# Side-chain requirements for a minibinder against the NrdR ATP-cone domain

A protein surface that mixes nonpolar side chains with charged ones poses a problem of balance: a partner must cover some groups without stranding others away from water. The largely helical site examined here, on the ATP-cone domain of the transcriptional repressor NrdR from Desulforapulum autotrophicum, presented such a mixture.

Target sequence: VMVVKKDGRREEFNRDKILSGIKKACEKRAISVDQIEEVVDSVERDFRDANEKEISSTVVGNKVMELLHRLDDVAYVRFASVYREFKDVDD

Starting 63-residue minibinder: SPPPMEGMGDPEFAKAFKELIRKVGLSREDLEDILEFYRKELAADPNDEVAKVQIEFLEKILQ

Predicted complex (target, then binder):
Amino acid sequence: VMVVKKDGRREEFNRDKILSGIKKACEKRAISVDQIEEVVDSVERDFRDANEKEISSTVVGNKVMELLHRLDDVAYVRFASVYREFKDVDD
Amino acid sequence: SPPPMEGMGDPEFAKAFKELIRKVGLSREDLEDILEFYRKELAADPNDEVAKVQIEFLEKILQ
Repeated sequence: VMVVKKDGRREEFNRDKILSGIKKACEKRAISVDQIEEVVDSVERDFRDANEKEISSTVVGNKVMELLHRLDDVAYVRFASVYREFKDVDD
Repeated sequence: SPPPMEGMGDPEFAKAFKELIRKVGLSREDLEDILEFYRKELAADPNDEVAKVQIEFLEKILQ
């Protein structure tokens, strides 16, 4: 599955990069490793079920933020910062 | 006045982030935790202009 960035560039979906960002956002929060893994699994499941070759980086980030918001408000806000670096800032 | 570097070339992100903080209704302790998070990000990458902007914003609201 390819992730399409705002500028149109394509990058292969990197589960480990997403997971690392979520773990960083959840540092010192009462969120288990299993909950973090489930967030990433839910995102991947949504892509697989849609049978899409490409997905917007904004859609990926919004899904992760939605799931984190149900878990912890601080992690949710922290991830918004990490995810913007994932999708656009370094480009 | 100094030129702003909001959102590292993404002004909509900087605006959305400020709105997000207001909407979520974070406690002062929560805001301090987020400020520490950004300070760690900046220490790891001193060129992280987004972290600089967010630190500046959080410091102002925590004054």

In the starting model, the binder's first two helices lay against the target stretch from Asp73 to Glu85, and the second also reached target Lys24, Lys28 and Arg29. Each round compared one script-chosen mutation with the current lead, the best design up to that point. All structures were computed, and every effect came from comparing predicted interfaces rather than from measurement.

## The paired helices

In round 1, threonine in place of binder Phe37 was predicted to disfavor complex formation relative to the starting design. From the second helix, the phenyl ring had rested against target Lys24, Arg78 and Val82, whereas the variant could not be placed with confidence. Threonine was probably too short to cover the valine and the hydrocarbon stems of the basic residues.

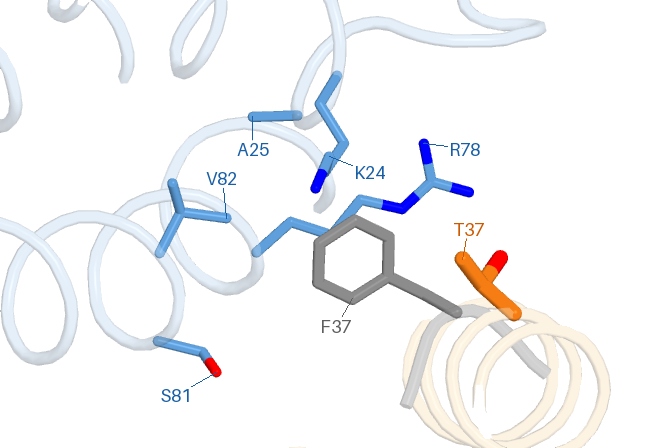
Threonine (orange) in place of binder Phe37 (gray), with the variant laid onto the earlier pose and target Lys24, Arg78 and Val82 in blue. In every panel, a dashed line is a polar contact in that particular model; the description keeps to bonds found in a majority of the models.

Round 2 put aspartate in place of binder Phe13, and predicted affinity stayed similar. This first-helix position lost its packing against target Ser81 and Arg84, but the binder shifted and its Met8 met target Ala80. That contact may have offset the loss, and the starting design remained the current lead.

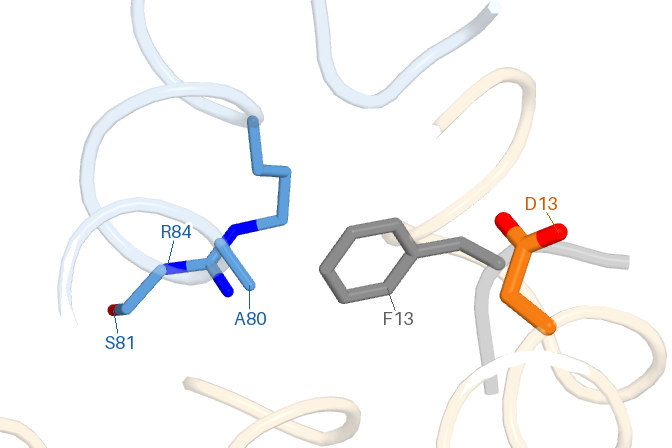
Aspartate in place of binder Phe13, near target Ala80, Ser81 and Arg84.

The round 3 variant, with valine in place of binder Ile34, was modelled as a stronger binder and became the current lead. Either side chain reached target Val77 from the second helix, but the pose changed. Binder Ile21 now met Val77 too, while binder Asp33 and Asp48 formed salt bridges with target Arg78 and Arg84, respectively. Removing one carbon may have let the helices settle better while preserving a nonpolar contact.

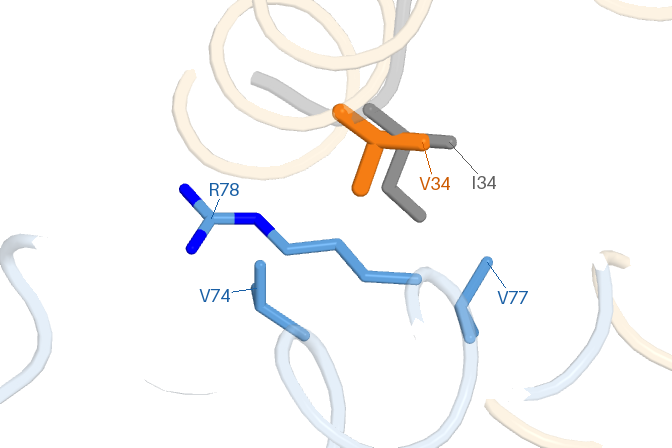
Valine in place of binder Ile34, near target Val74, Val77 and Arg78.

In round 4, glutamine in place of binder Glu41 had no clear effect on predicted binding and was not kept. The second-helix glutamate had formed a salt bridge with target Lys24, while glutamine only grazed target Ser81 and Glu85. Losing that attraction may have been balanced by removing a negative charge near Glu85.

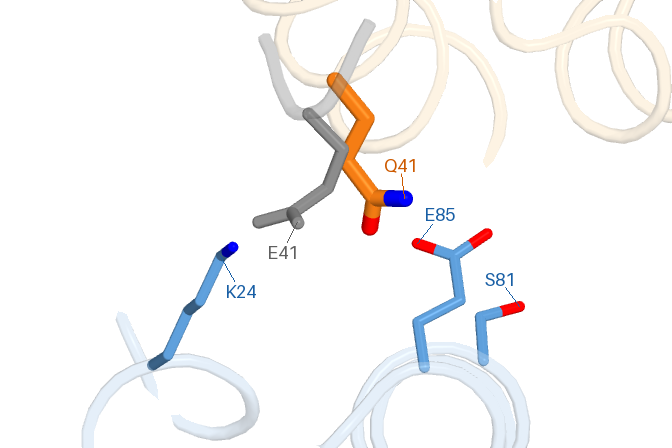
Glutamine in place of binder Glu41, near target Lys24, Ser81 and Glu85.

In round 5, serine in place of binder Ile21 was predicted to disfavor complex formation strongly. Isoleucine had extended from the first helix onto target Val77, and no reliable pose emerged without it. A small hydroxyl-bearing side chain was presumably a poor cover for that nonpolar spot.

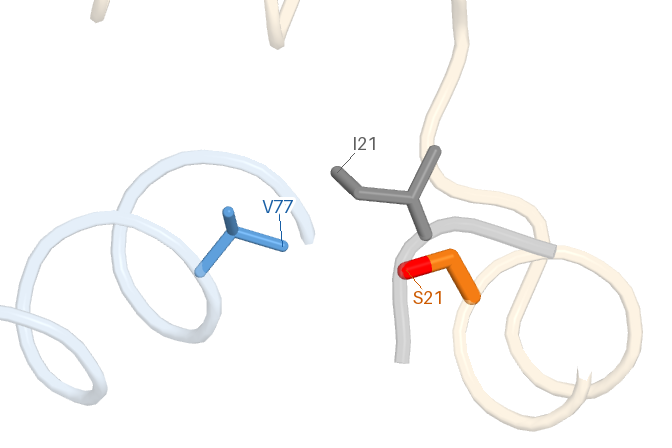
Serine in place of binder Ile21, with the variant laid onto the earlier pose beside target Val77.

Round 6 placed arginine in place of binder Phe17, and computed affinity was lower than that of the current lead. This first-helix ring had also lain against target Val77, and the variant's placement was uncertain. The likely difficulty was bringing a strongly hydrated positive charge up to a hydrocarbon surface.

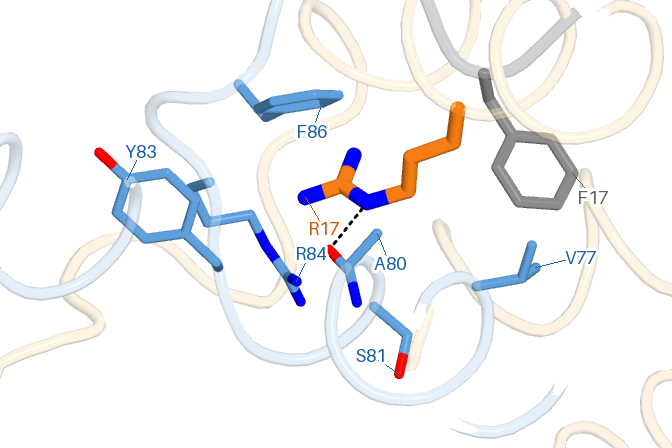
Arginine in place of binder Phe17, shown with target Val77, Ala80, Ser81 and Arg84.

The round 7 variant, with glycine in place of binder Leu20, was predicted to be a much weaker binder. Leucine had covered target Tyr76 and Val77, and the variant had no dependable docking arrangement. Glycine removed the side chain and may also have loosened the first helix, effects that this round could not separate.

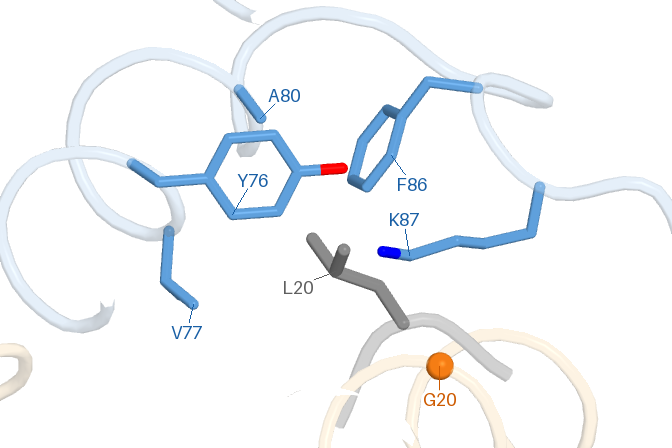
Glycine in place of binder Leu20, shown with target Tyr76, Val77 and Ala80.

In round 8, threonine in place of binder Val34 appeared to impair modelled binding. Valine had rested on target Val77, while the threonine variant could not be positioned reliably. Because these side chains are nearly the same shape, the result pointed to polarity: a hydroxyl seemed less suited than a methyl group to this contact.

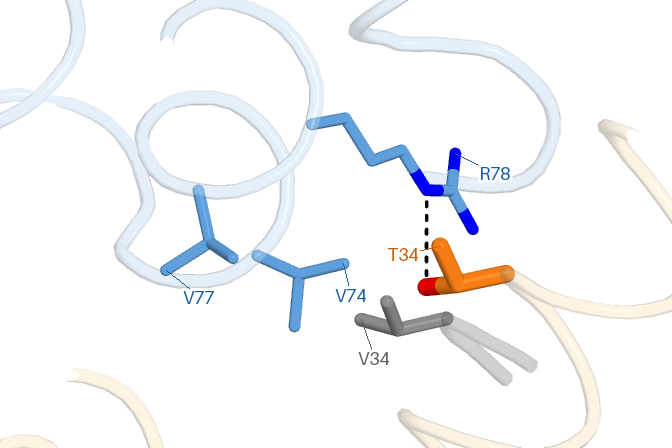
Threonine in place of binder Val34, shown with target Val74, Val77 and Arg78.

## The N-terminal loop and the helical face

In round 9, glutamine in place of binder Met8 was predicted to leave complex formation essentially unaffected, and it was not adopted. The loop methionine had leaned on target Lys87, whereas glutamine found no lasting partner. The pose shifted and binder Leu20 lost contact with target Val77, suggesting that neither lost interaction was essential.

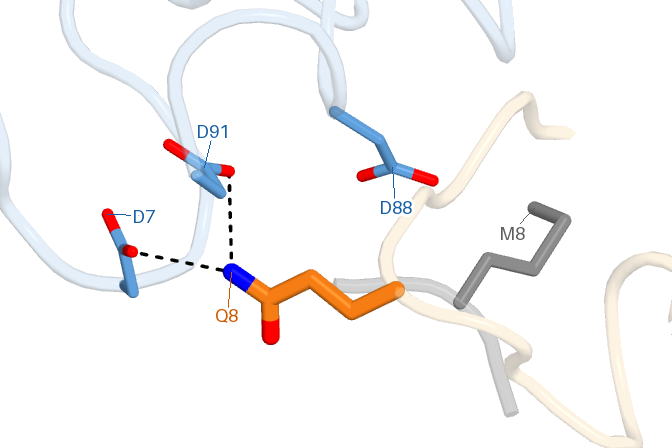
Glutamine in place of binder Met8, with the old binder laid onto the new pose near target Asp7, Asp88 and Asp91.

Round 10 put alanine in place of binder Leu20, and predicted affinity was far lower. Leucine's packing around target Tyr76 gave way to an uncertain pose. Alanine favors helices, unlike glycine, so the similar outcomes of the two implicated lost nonpolar bulk more than backbone flexibility.

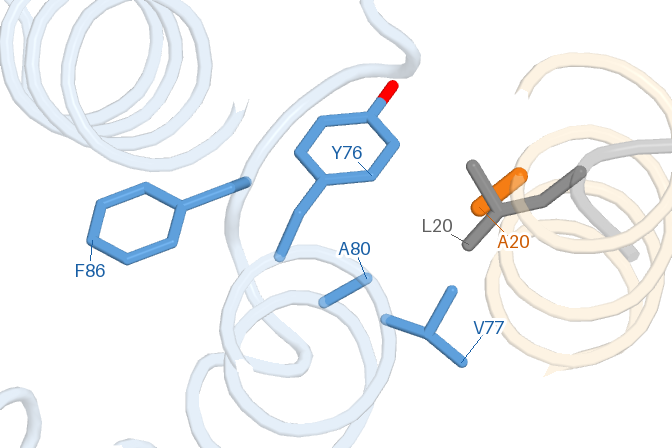
Alanine in place of binder Leu20, shown with target Tyr76, Val77, Ala80 and Phe86.

The round 11 variant, with asparagine in place of binder Pro4, was computed to be a stronger binder and became the current lead, retaining Val34. Proline had made no persistent contact, but asparagine lay against target Thr58 and hydrogen-bonded to it. In the shifted pose, binder Pro2 also settled on target Asn62, Met65 and Glu66. A freer backbone and a polar amide may together have helped the loop reach this surface.

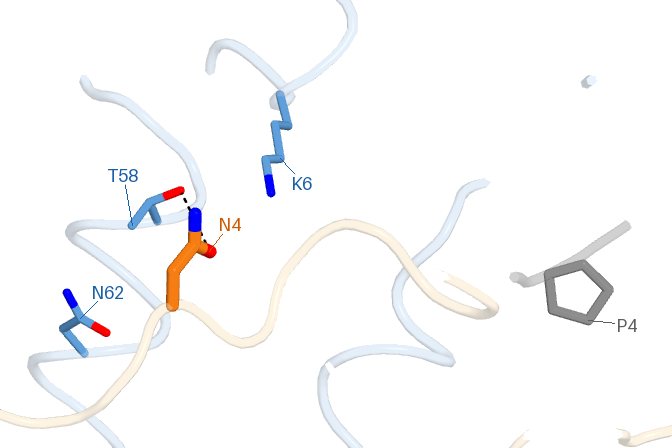
Asparagine in place of binder Pro4, with the old binder laid onto the new pose near target Lys6, Thr58 and Asn62.

In round 12, tryptophan in place of binder Phe37 appeared to impair predicted binding. The larger ring still contacted target Lys24, Arg78 and Val82. Elsewhere, however, binder Pro2 lost its packing against target Asn62 and Glu66, as did binder Asn4 against target Thr58. The extra bulk may have disturbed the wider fit, although the local contacts did not explain the result.

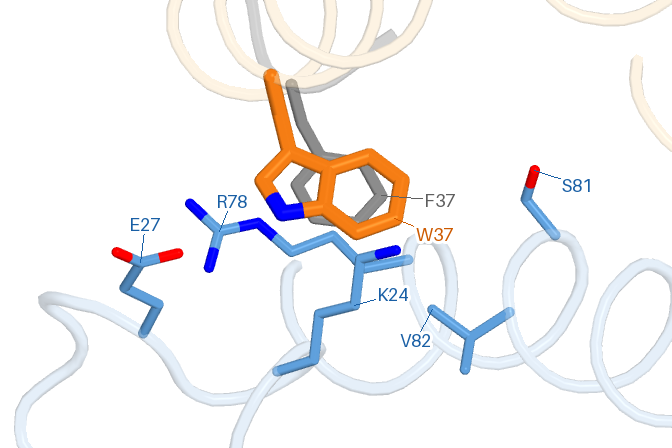
Tryptophan in place of binder Phe37, near target Lys24, Arg78 and Val82.

In round 13, leucine in place of binder Met8 left modelled complex formation about the same and was not carried forward. Methionine had by then only brushed target Arg84 and Lys87, while the leucine variant made a backbone hydrogen bond to Arg84. Binder Pro2 lost contact with target Glu66, and binder Glu41 no longer sat near the like charge of target Glu85. As with glutamine, side-chain identity here seemed to matter little.

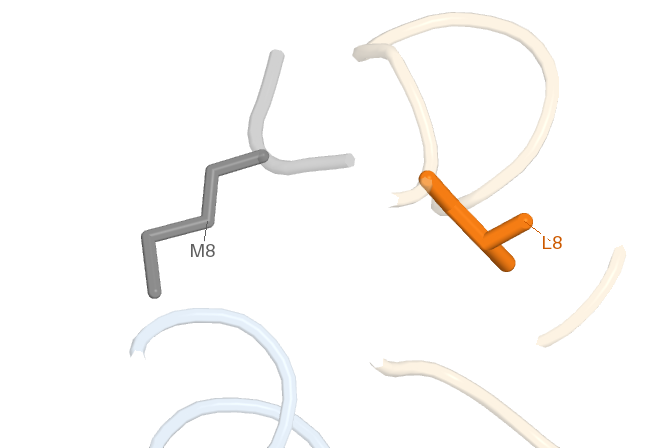
Leucine in place of binder Met8, with the old binder laid onto the new pose and no target residue near enough to draw.

## Contacts around target Ala80 and Ser81

Round 14 put leucine in place of binder Phe17, and predicted affinity was much higher. The mutation joined Asn4 and Val34 in the current lead. Phenylalanine had pressed against target Val77, whereas leucine made only light contact with target Val77, Ala80 and Ser81. Binder Asn4 and Met5 lost their packing against target Thr58 and Ala80, respectively, and binder Glu6 lost a hydrogen bond to target Ser57. These changes did not explain the gain. One possibility, consistent with the arginine result, was that the position suited a nonpolar group less bulky than a phenyl ring.

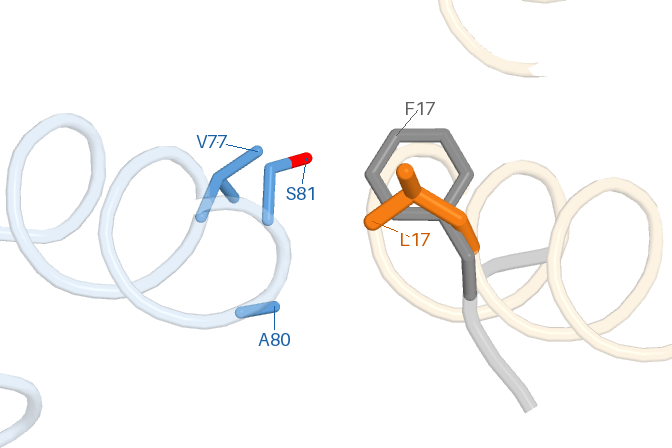
Leucine in place of binder Phe17, near target Val77, Ala80 and Ser81.

The round 15 variant, with glutamate in place of binder Phe37, was predicted to be a far weaker binder. The ring had lain along target Arg78 in the current lead, and no trustworthy pose was found for the variant. Despite the basic residues nearby, a carboxylate apparently could not substitute for nonpolar packing.

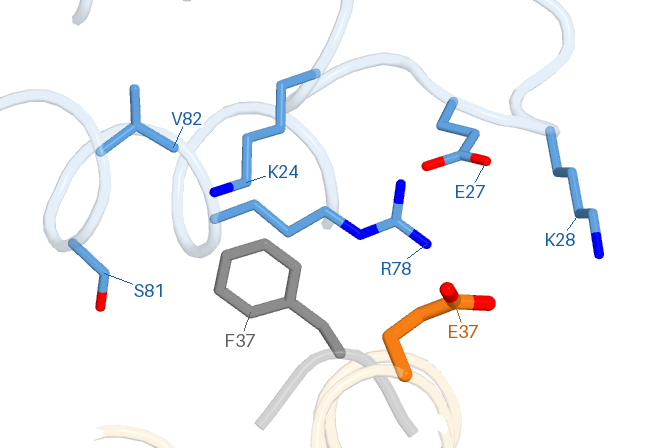
Glutamate in place of binder Phe37, with the variant laid onto the earlier pose near target Lys24, Glu27, Lys28 and Arg78.

In round 16, phenylalanine in place of binder Glu6 had no evident effect on computed binding and was not retained. The loop glutamate had lacked a stable partner, whereas phenylalanine nestled among target Thr58, Gly61, Asn62, Met65, Ala80 and Tyr83, with a backbone hydrogen bond to target Lys87. Binder Pro2 and Phe13 gained packing against target Tyr76 and Ala80, respectively, and binder Gly7 made a backbone hydrogen bond to target Lys6. Why the added contacts brought no advantage was unclear, though ordering a flexible loop can carry a cost.

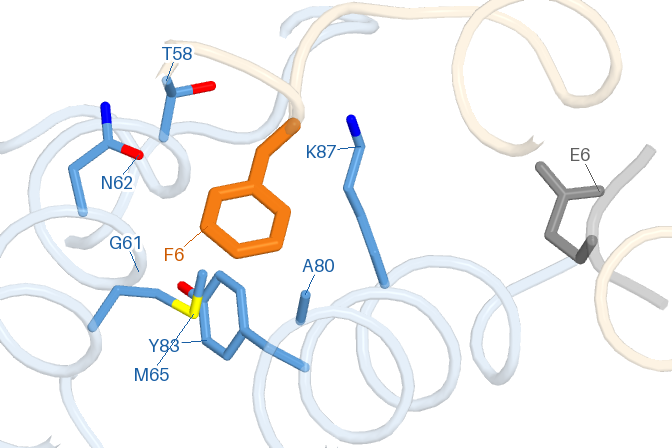
Phenylalanine in place of binder Glu6, with the old binder laid onto the new pose near target Thr58, Asn62, Met65, Ala80 and Tyr83.

## The interface as a whole

The best-ranked design was the round 14 variant, carrying asparagine in place of Pro4, leucine in place of Phe17 and valine in place of Ile34. It was predicted to bind far better than the starting design, and its interface was modelled with confidence.

Its sequence was: SPPNMEGMGDPEFAKALKELIRKVGLSREDLEDVLEFYRKELAADPNDEVAKVQIEFLEKILQ

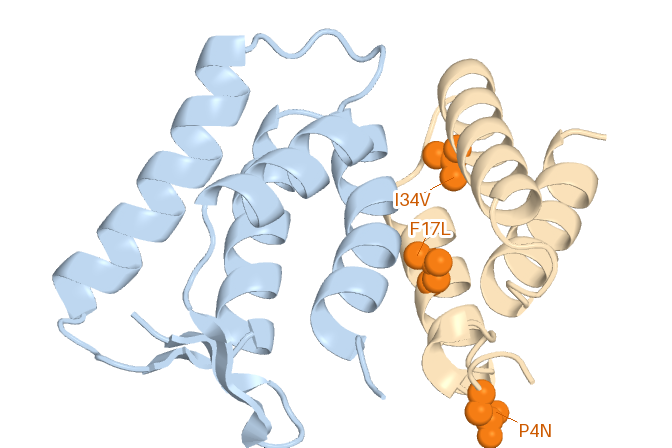
The whole final complex, with the target in pale blue, the binder in pale orange and side chains that differ from the start as orange spheres.

The predictions favored a nonpolar binder face over target Tyr76, Val77 and Arg78, met in the final model by binder Leu20, Ile21 and Phe37, respectively. Binder positions 20 and 21 called for substantial aliphatic side chains, and position 37 preferred phenylalanine to the smaller polar, acidic and larger aromatic alternatives tried. More bulk was not always favored: near target Val77, leucine outranked phenylalanine at binder position 17, and valine outranked isoleucine at 34.

Around this core, binder Tyr38 hydrogen-bonded to target Ser81, and salt bridges joined binder Asp10 to target Arg84, binder Asp30 and Asp33 to target Arg29, and binder Glu41 to target Lys24. Of these binder residues only Glu41 was varied, and it tolerated the change, as did positions 6, 8 and 13. Asparagine was favored over proline at binder position 4, although its packing did not persist in the final model.

Overall, the predictions favored closely fitted hydrophobic side chains within a polar rim. They argued against truncating binder Leu20 or Ile21, enlarging Phe37, or placing polar or charged groups at binder positions 17, 21, 34 and 37.